User: The target is a DUF4864 domain-containing protein from Cyanobacteriota.

Target sequence: MQITETDRASIRIAIERQLQAFRNDDAVGAFVFASPGIQQTFQNPENFMQMVKNYYQPVYRPRSVIFDDLAVVNGSLAQPVLLLGPDEIPVRALYLMEKQLDGTWRIHGCHLVPIENAFESE

Starting nanobody, numbered sequentially along the chain: QLQLVESGGGLVQAGGSMRLSCAASRNIEDYQIGWHRQAPGKQRELVAKIYRGRTYYADSVKGRFTISRDNTKNTVYLQMNSLKVEDTAVYYCAAPHLELWPMYWGQGTQVTVSS

Predicted structure:
Amino acid sequence: MQITETDRASIRIAIERQLQAFRNDDAVGAFVFASPGIQQTFQNPENFMQMVKNYYQPVYRPRSVIFDDLAVVNGSLAQPVLLLGPDEIPVRALYLMEKQLDGTWRIHGCHLVPIENAFESE
Amino acid sequence: QLQLVESGGGLVQAGGSMRLSCAASRNIEDYQIGWHRQAPGKQRELVAKIYRGRTYYADSVKGRFTISRDNTKNTVYLQMNSLKVEDTAVYYCAAPHLELWPMYWGQGTQVTVSS
Repeated sequence: MQITETDRASIRIAIERQLQAFRNDDAVGAFVFASPGIQQTFQNPENFMQMVKNYYQPVYRPRSVIFDDLAVVNGSLAQPVLLLGPDEIPVRALYLMEKQLDGTWRIHGCHLVPIENAFESE
Repeated sequence: QLQLVESGGGLVQAGGSMRLSCAASRNIEDYQIGWHRQAPGKQRELVAKIYRGRTYYADSVKGRFTISRDNTKNTVYLQMNSLKVEDTAVYYCAAPHLELWPMYWGQGTQVTVSS
């Protein structure tokens, strides 16, 4: 898979804009960056937003956002992002990216992986 | 694929107690597991969730419900005490997919609290 510098920038922008939409409680704005398959699954922006609020708090309200290098995971392009959530426990978010026919990028999934050495401040 | 199967629902008197179980088809250590409920005519709501020893409870159930996990049995429990008629609902066990946005859902178990 060949990834151009334009692709890298577009992927970062898509994720940053979705994070900003969550920060603004803009369900429609966040939903437009989900892939067509994800949009079909959730049916409407409000269902998607509620799922993110319920299970993805570091994505909904990150205190810090650090992008790592793009990777291929199981044949799919992934953008790793280090997130610090509201509880100050860091997680690594693996954003699964899907390129659209018009060359734009959408988010097909997000896997949160705990970072074991960081959760003591309880 | 993760499969979730709920059990333990039924009829209980107000003020009573009940424990729901959510049995998983594989190790669940890395999953957030949540209990949701849906009363007739209402939207489905998250009641409690657990992830690696951290818990969350909806305000309507704090102090009455306890979520717990037994990794050796791949099972999550919801202990419901001091039950009220408004707790009557179908209770669903759920977990987010580890790589995709969609959720795994169980089939649900009915809890009916009679006055």

Model: Every structure and binding outcome here is computed rather than measured.

User: The first candidate swaps the binder's isoleucine 33 to methionine, in CDR1. What happens?

Model: The starting design has no reliable placement on the target, so Ile33 has no contacts to describe. The candidate is inferior by the score. It cannot be placed reliably either, leaving the drop unexplained, and Ile33 stays.

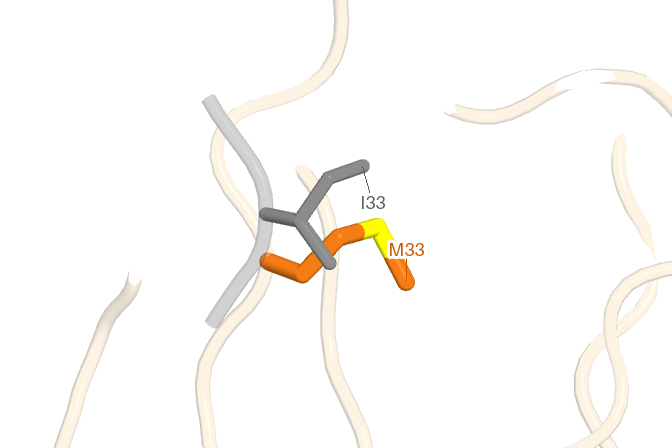
Isoleucine 33 to methionine, with the old side chain gray and the new one orange; target residues, blue in close-ups, are too distant to appear here. Each close-up shows one of several predicted models, with close polar atoms joined by dashes; the text counts only contacts that most of the models share.

User: What about tyrosine 51 to tryptophan, in CDR2?

Model: Tyr51 likewise has no dependable contacts. This candidate is predicted to bind far more tightly and becomes the best design so far. The nanobody now has a defined position, with Trp51 against the target's Val91, Leu112 and Pro114. The larger ring probably covers this hydrophobic patch more fully.

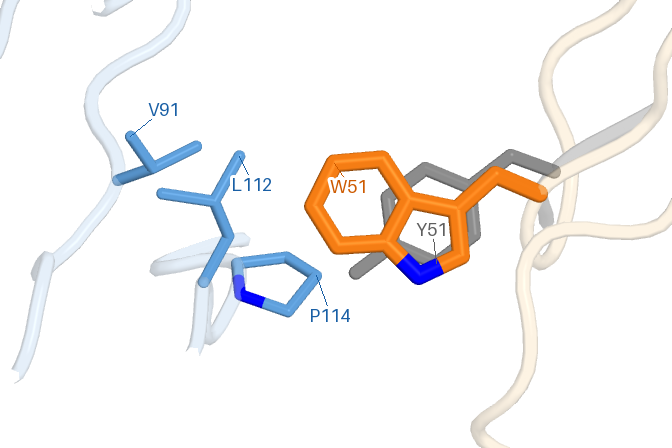
Tyrosine 51 to tryptophan, beside target Val91, Leu112 and Pro114.

User: Building on that, how does arginine 54 to proline fare?

Model: Arg54, in CDR2, forms a salt bridge with target Asp87 and rests against target Ile89. Predicted binding is weaker, so arginine stays. Proline keeps the Ile89 contact but loses the charge pair, a likely cause, and it may also constrain the loop.

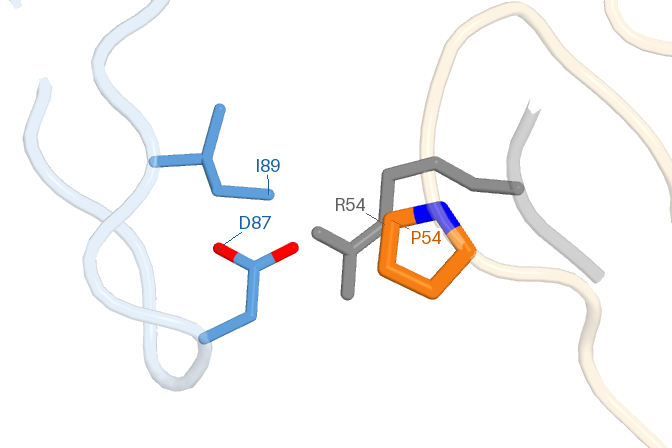
Arginine 54 to proline, with target Asp87 and Ile89.

User: Suppose glutamine 32 goes to phenylalanine and tryptophan 101 to tyrosine.

Model: Gln32, in CDR1, touches target Tyr55 and hydrogen-bonds to its backbone. Trp101, in CDR3, sits among the target's Ala34, Ile38, Phe42, Phe48, Met51, Tyr56, Ile107, Gly109 and Cys110. The pair is far inferior by the score and is dropped. The binder no longer docks convincingly. Tyrosine may underfill that largely hydrophobic pocket, though Phe32 could share the blame.

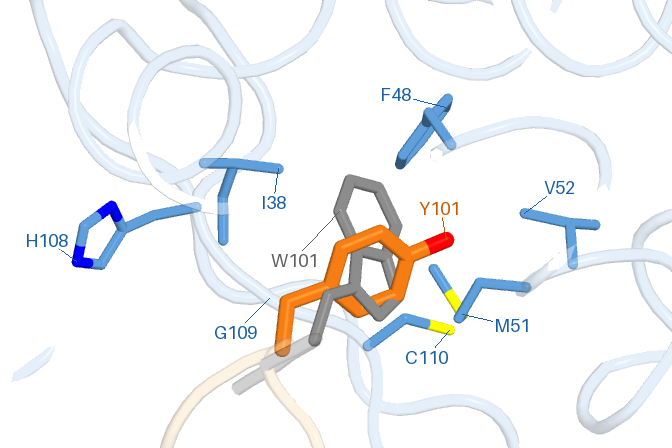
Tryptophan 101 to tyrosine, among target residues including Ile38, Phe48 and Met51.

User: And glutamine 32 to threonine with proline 102 to threonine?

Model: Gln32 holds target Tyr55, while Pro102, in CDR3, lies against target Ile38 and Thr41. The score is about level, and neither swap is kept. Thr32 touches Tyr55 without the hydrogen bond, and Thr102 reaches only Thr41. Elsewhere, binder Trp51 gains target Val113 and binder Pro96 gains target Tyr56, while binder Lys49 and Trp101 lose target Tyr55 and Phe42, respectively. These shifts may cancel out.

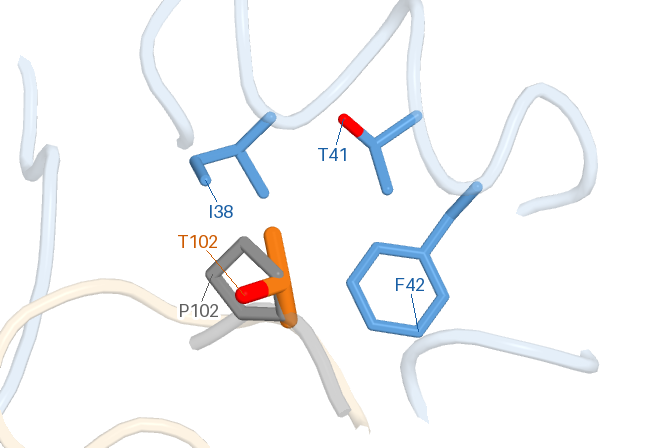
Proline 102 to threonine, near target Ile38, Thr41 and Phe42.

User: What does arginine 52 to tyrosine do?

Model: Arg52, in CDR2, leans on target Pro114. The swap is superior by the score and is carried forward. Tyr52 keeps that contact and neighboring Trp51 adds target Val113, although binder Arg54 loses its salt bridge. Aromatic rings often pack well against proline, which may outweigh that loss.

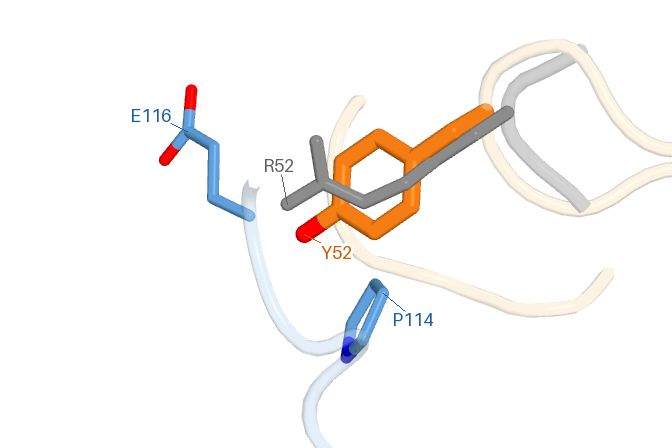
Arginine 52 to tyrosine, with target Pro114 and Glu116.

User: How about tryptophan 51 to leucine?

Model: Trp51 now spans the target's Val91, Leu112, Val113 and Pro114. The candidate is predicted to bind far more weakly, so tryptophan remains. With leucine there is no trustworthy binding position, suggesting that this patch needs a broad ring as well as hydrophobicity.

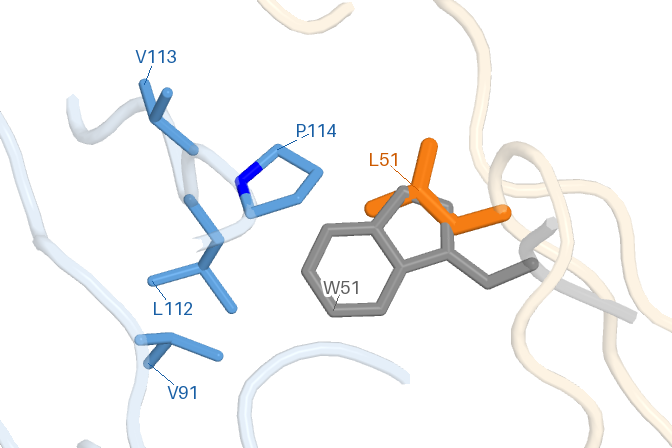
Tryptophan 51 to leucine, facing target Val91, Leu112, Val113 and Pro114.

User: What if glutamine 32 goes to isoleucine and methionine 103 to isoleucine?

Model: Gln32 bonds to the backbone of target Tyr55, and Met103, in CDR3, contacts target Met51 and Tyr55. This pair is inferior by the score and is set aside. Both isoleucines keep their packing partners, but the hydrogen bond disappears and binder Lys49 comes off Tyr55. The fit around that tyrosine may suffer from either swap.

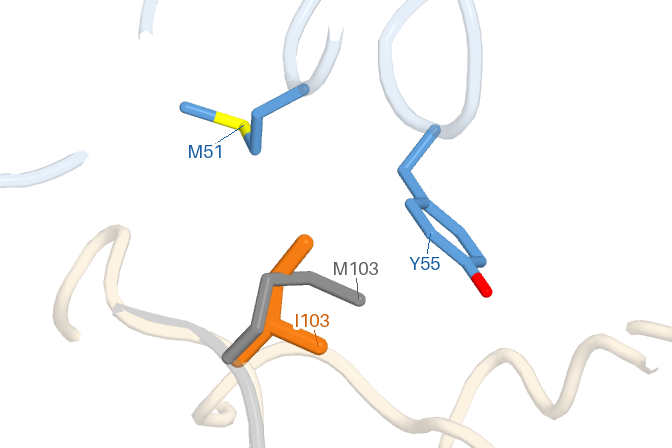
Methionine 103 to isoleucine, beside target Met51 and Tyr55.

User: Take glutamate 99 to tyrosine with proline 102 to asparagine, both in CDR3. What follows?

Model: Glu99 makes a backbone-to-backbone hydrogen bond with target Cys110, and Pro102 meets target Ile38 and Thr41. The candidate is predicted to bind more tightly and becomes the best design so far. Tyr99 keeps the bond and adds packing against target His111, while Asn102 only grazes Thr41. Binder Trp101 gains target Gln18 and a backbone bond with target His108, but loses Ala34 and Phe42. Binder Pro96 picks up target Tyr56. The added ring and closer backbone pairing may both help, but the swaps cannot be credited separately.

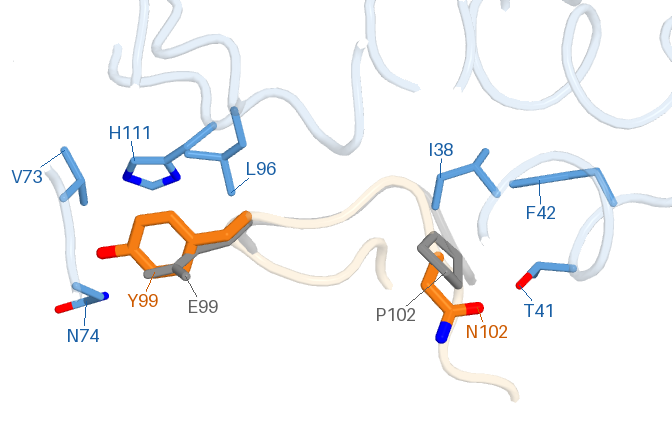
Glutamate 99 to tyrosine and proline 102 to asparagine, with target residues including Ile38, Thr41 and His111.

User: What about glutamine 32 to valine alone?

Model: Gln32 still offers target Tyr55 both packing and a hydrogen bond. Valine is inferior by the score, so glutamine stays. Val32 touches Tyr55 but cannot make the bond, and binder Lys49 loses its contact with that tyrosine. Threonine had the same losses in a pair that scored level, so they may not be the cause.

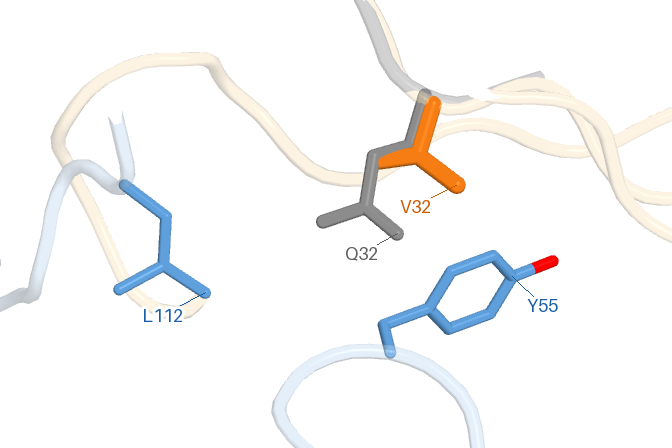
Glutamine 32 to valine, near target Tyr55 and Leu112.

User: And tryptophan 51 to asparagine?

Model: Trp51 covers the target's Val91 and Leu112 through Pro114. Predicted binding is far weaker, and the swap is discarded. Asn51 makes no lasting contact with the target, presumably being too small and polar for this surface.

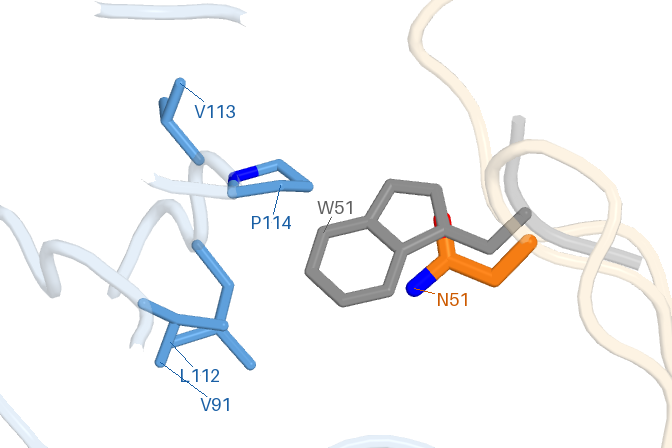
Tryptophan 51 to asparagine, with target Val91, Leu112, Val113 and Pro114.

User: How do leucine 100 to isoleucine and asparagine 102 to arginine fare together?

Model: In CDR3, Leu100 rests on target His108, and Asn102 brushes target Thr41. The pair is superior by the score, giving a new best design so far. Ile100 keeps the His108 contact, while Arg102 has no consistent partner. Binder Trp101 regains target Ala34 and adds packing against His108, giving up Gln18. The swaps may act indirectly by reseating the tryptophan between them, though their separate roles are unclear.

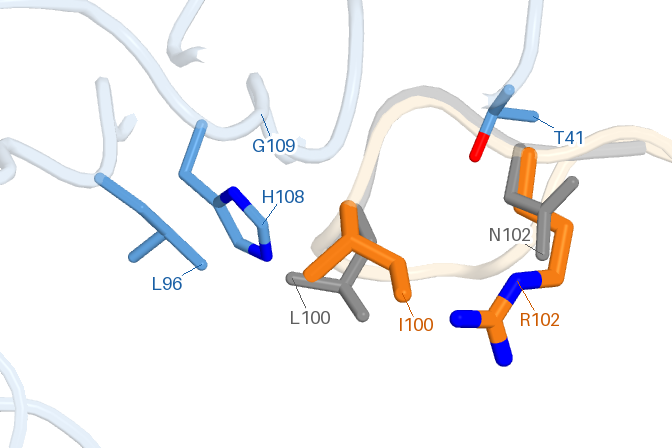
Leucine 100 to isoleucine and asparagine 102 to arginine, with target Thr41, Leu96, His108 and Gly109.

User: What happens with proline 96 to tyrosine plus methionine 103 to isoleucine?

Model: Pro96, in CDR3, touches target Tyr55 and Tyr56, and Met103 touches target Met51 and Tyr55. The candidate is far inferior by the score and is not kept. No reliable complex emerges. The earlier pair containing Ile103 still docked, so crowding or loop distortion by Tyr96 is plausible, though not isolated.

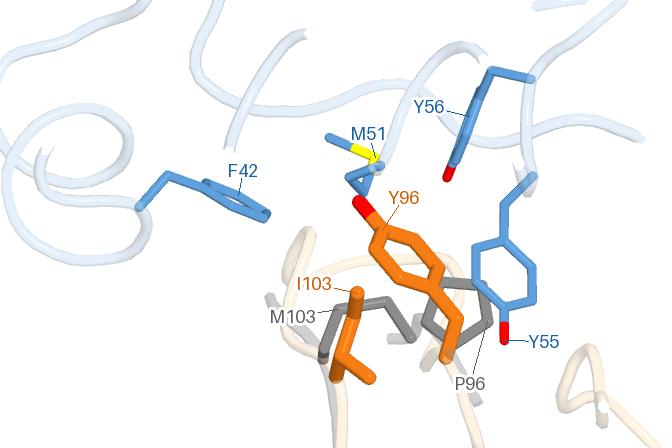
Proline 96 to tyrosine and methionine 103 to isoleucine, near target Phe42, Met51, Tyr55 and Tyr56.

User: And tyrosine 99 to isoleucine with methionine 103 to valine?

Model: Tyr99 bonds to target Cys110 and lies against His111, while Met103 spans target Met51 and Tyr55. This pair is predicted to bind far more weakly and is dropped. Ile99 keeps the backbone bond but trades His111 for target Leu96. Val103 loses Tyr55 and scarcely reaches Met51. Binder Pro96 and Trp101 also lose target Tyr56 and Ala34, respectively. Both new side chains may be too short to preserve the packing.

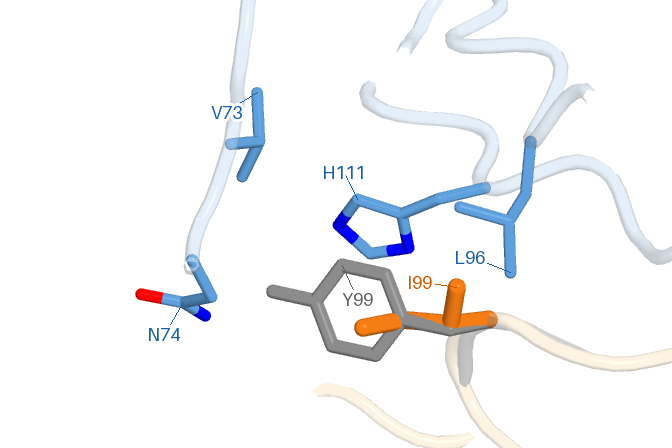
Tyrosine 99 to isoleucine, beside target Val73, Asn74, Leu96 and His111.

User: What about tyrosine 99 to serine, with isoleucine 100 back to leucine?

Model: Tyr99 engages target Cys110 and His111, and Ile100 touches target His108. The result is inferior by the score, so neither swap stays. The backbone bond to Cys110 and the His108 contact survive, but Ser99 misses His111. Binder Leu98 also loses its packing and hydrogen bond with His111, and binder Pro96 leaves target Tyr56. The tyrosine ring may help steady the loop, although the return to leucine could contribute to the drop.

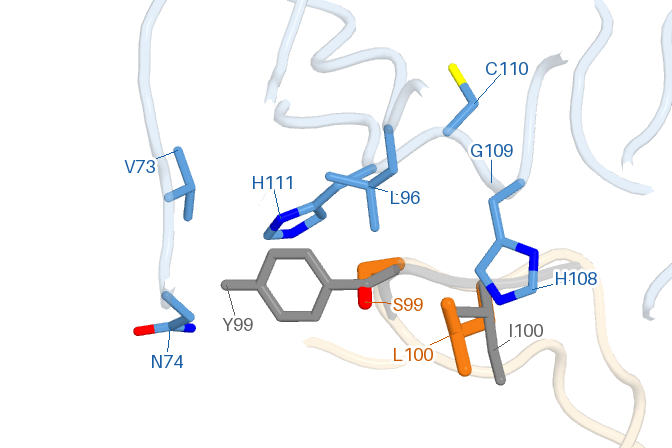
Tyrosine 99 to serine and isoleucine 100 to leucine, with target residues including His108, Cys110 and His111.

User: Suppose tryptophan 51 goes to methionine and methionine 103 to glutamate.

Model: Trp51 covers the patch around target Leu112, and Met103 meets target Met51 and Tyr55. Predicted binding is far weaker, and the pair is rejected. The binder's new Met51 reaches only target Pro114. Glu103 keeps the target's Met51 but loses Tyr55, and binder Trp101 loses target Ala34. Thinner packing and a charge beside nonpolar groups could both be costly.

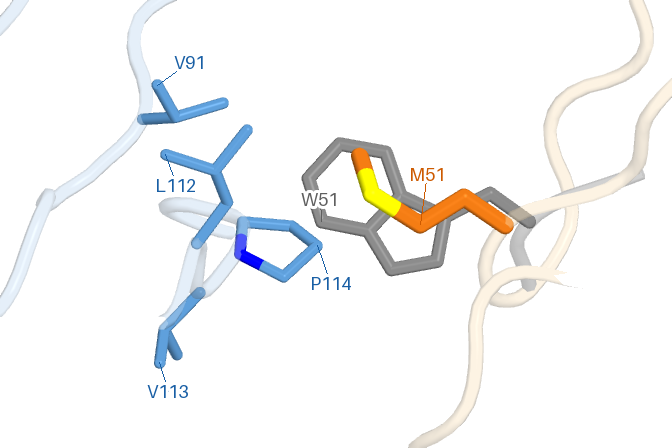
Tryptophan 51 to methionine, facing target Val91, Leu112, Val113 and Pro114.

User: What does tryptophan 101 to serine do?

Model: Trp101 fills the pocket between the target's helices and its Ile107 to Cys110 strand, with a backbone bond to His108. Serine is far inferior by the score, so tryptophan stays. Ser101 touches only target Ile38, and the bond is gone. Binder Met103 gains target Phe42, while binder Pro96 loses target Tyr56. A mostly empty hydrophobic pocket is the likely problem.

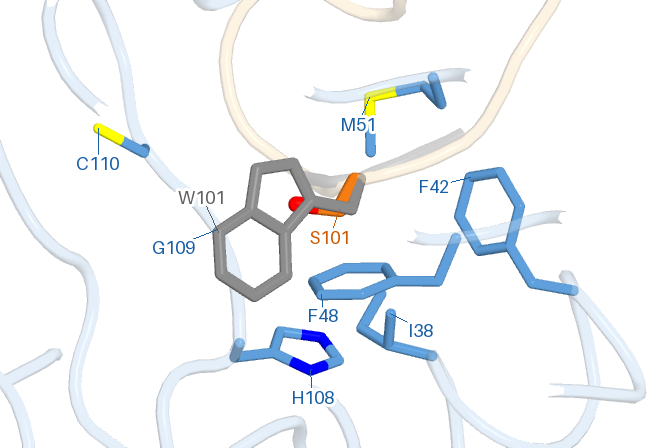
Tryptophan 101 to serine, among target residues including Ile38, Phe42, Phe48 and His108.

User: How about glutamine 32 to leucine?

Model: Gln32 lies against target Tyr55 and bonds to its backbone. Predicted binding is essentially unchanged, and glutamine is retained. Leu32 keeps the packing, but the bond and binder Lys49's contact with Tyr55 are lost. Valine loses the same interactions and fares worse, a difference the contacts do not explain.

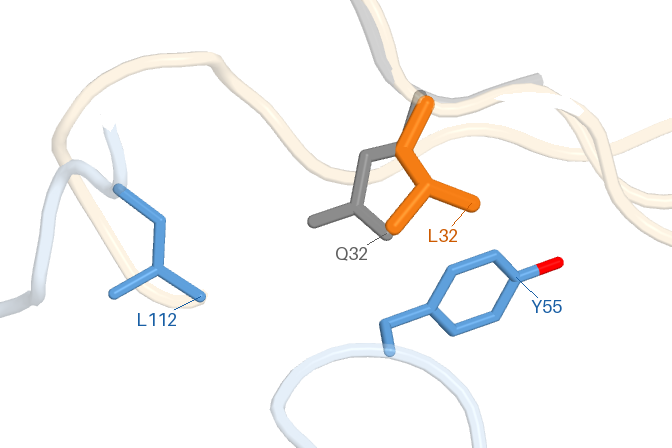
Glutamine 32 to leucine, near target Tyr55 and Leu112.

User: Which design is best overall?

Model: The top-ranked sequence is: QLQLVESGGGLVQAGGSMRLSCAASRNIEDYQIGWHRQAPGKQRELVAKIWYGRTYYADSVKGRFTISRDNTKNTVYLQMNSLKVEDTAVYYCAAPHLYIWRMYWGQGTQVTVSS

Relative to the start, it carries tyrosine 51 to tryptophan, arginine 52 to tyrosine, glutamate 99 to tyrosine, leucine 100 to isoleucine and proline 102 to arginine. It is far superior by the score, and its interface is predicted with confidence.

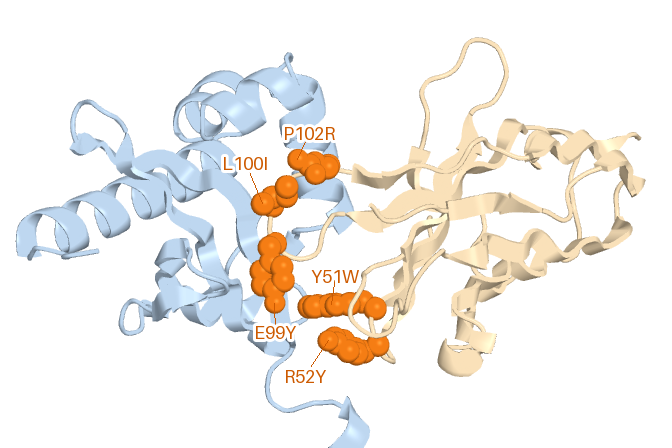
The whole final complex, with the target pale blue, the binder pale orange and side chains that differ from the start as orange spheres.

User: What does this target want from a binder?

Model: The predictions favor two tryptophan anchors. Binder Trp51 covers the target's Val91 and Leu112 through Pro114, supported by Tyr52 and Arg54 from the same loop. Binder Trp101 fills the pocket lined by target Ile38, Phe48 and Met51.

They also favor a CDR3 backbone that hydrogen-bonds along the target's His108 to His111 strand, with Tyr99 and Ile100 packing alongside. Around target Tyr55, the preferred binder has Pro96 and a long, nonpolar Met103, joined by hydrogen bonds from Gln32 and framework His36. Leucine serves about as well at binder position 32, and position 102 needs no steady contact.

The predictions argue against smaller side chains at either anchor, and against valine at binder position 32, methionine at 33 or proline at 54. Branched or charged residues at 103 and a bulky ring at 96 also look unfavorable, though that evidence comes only from paired swaps.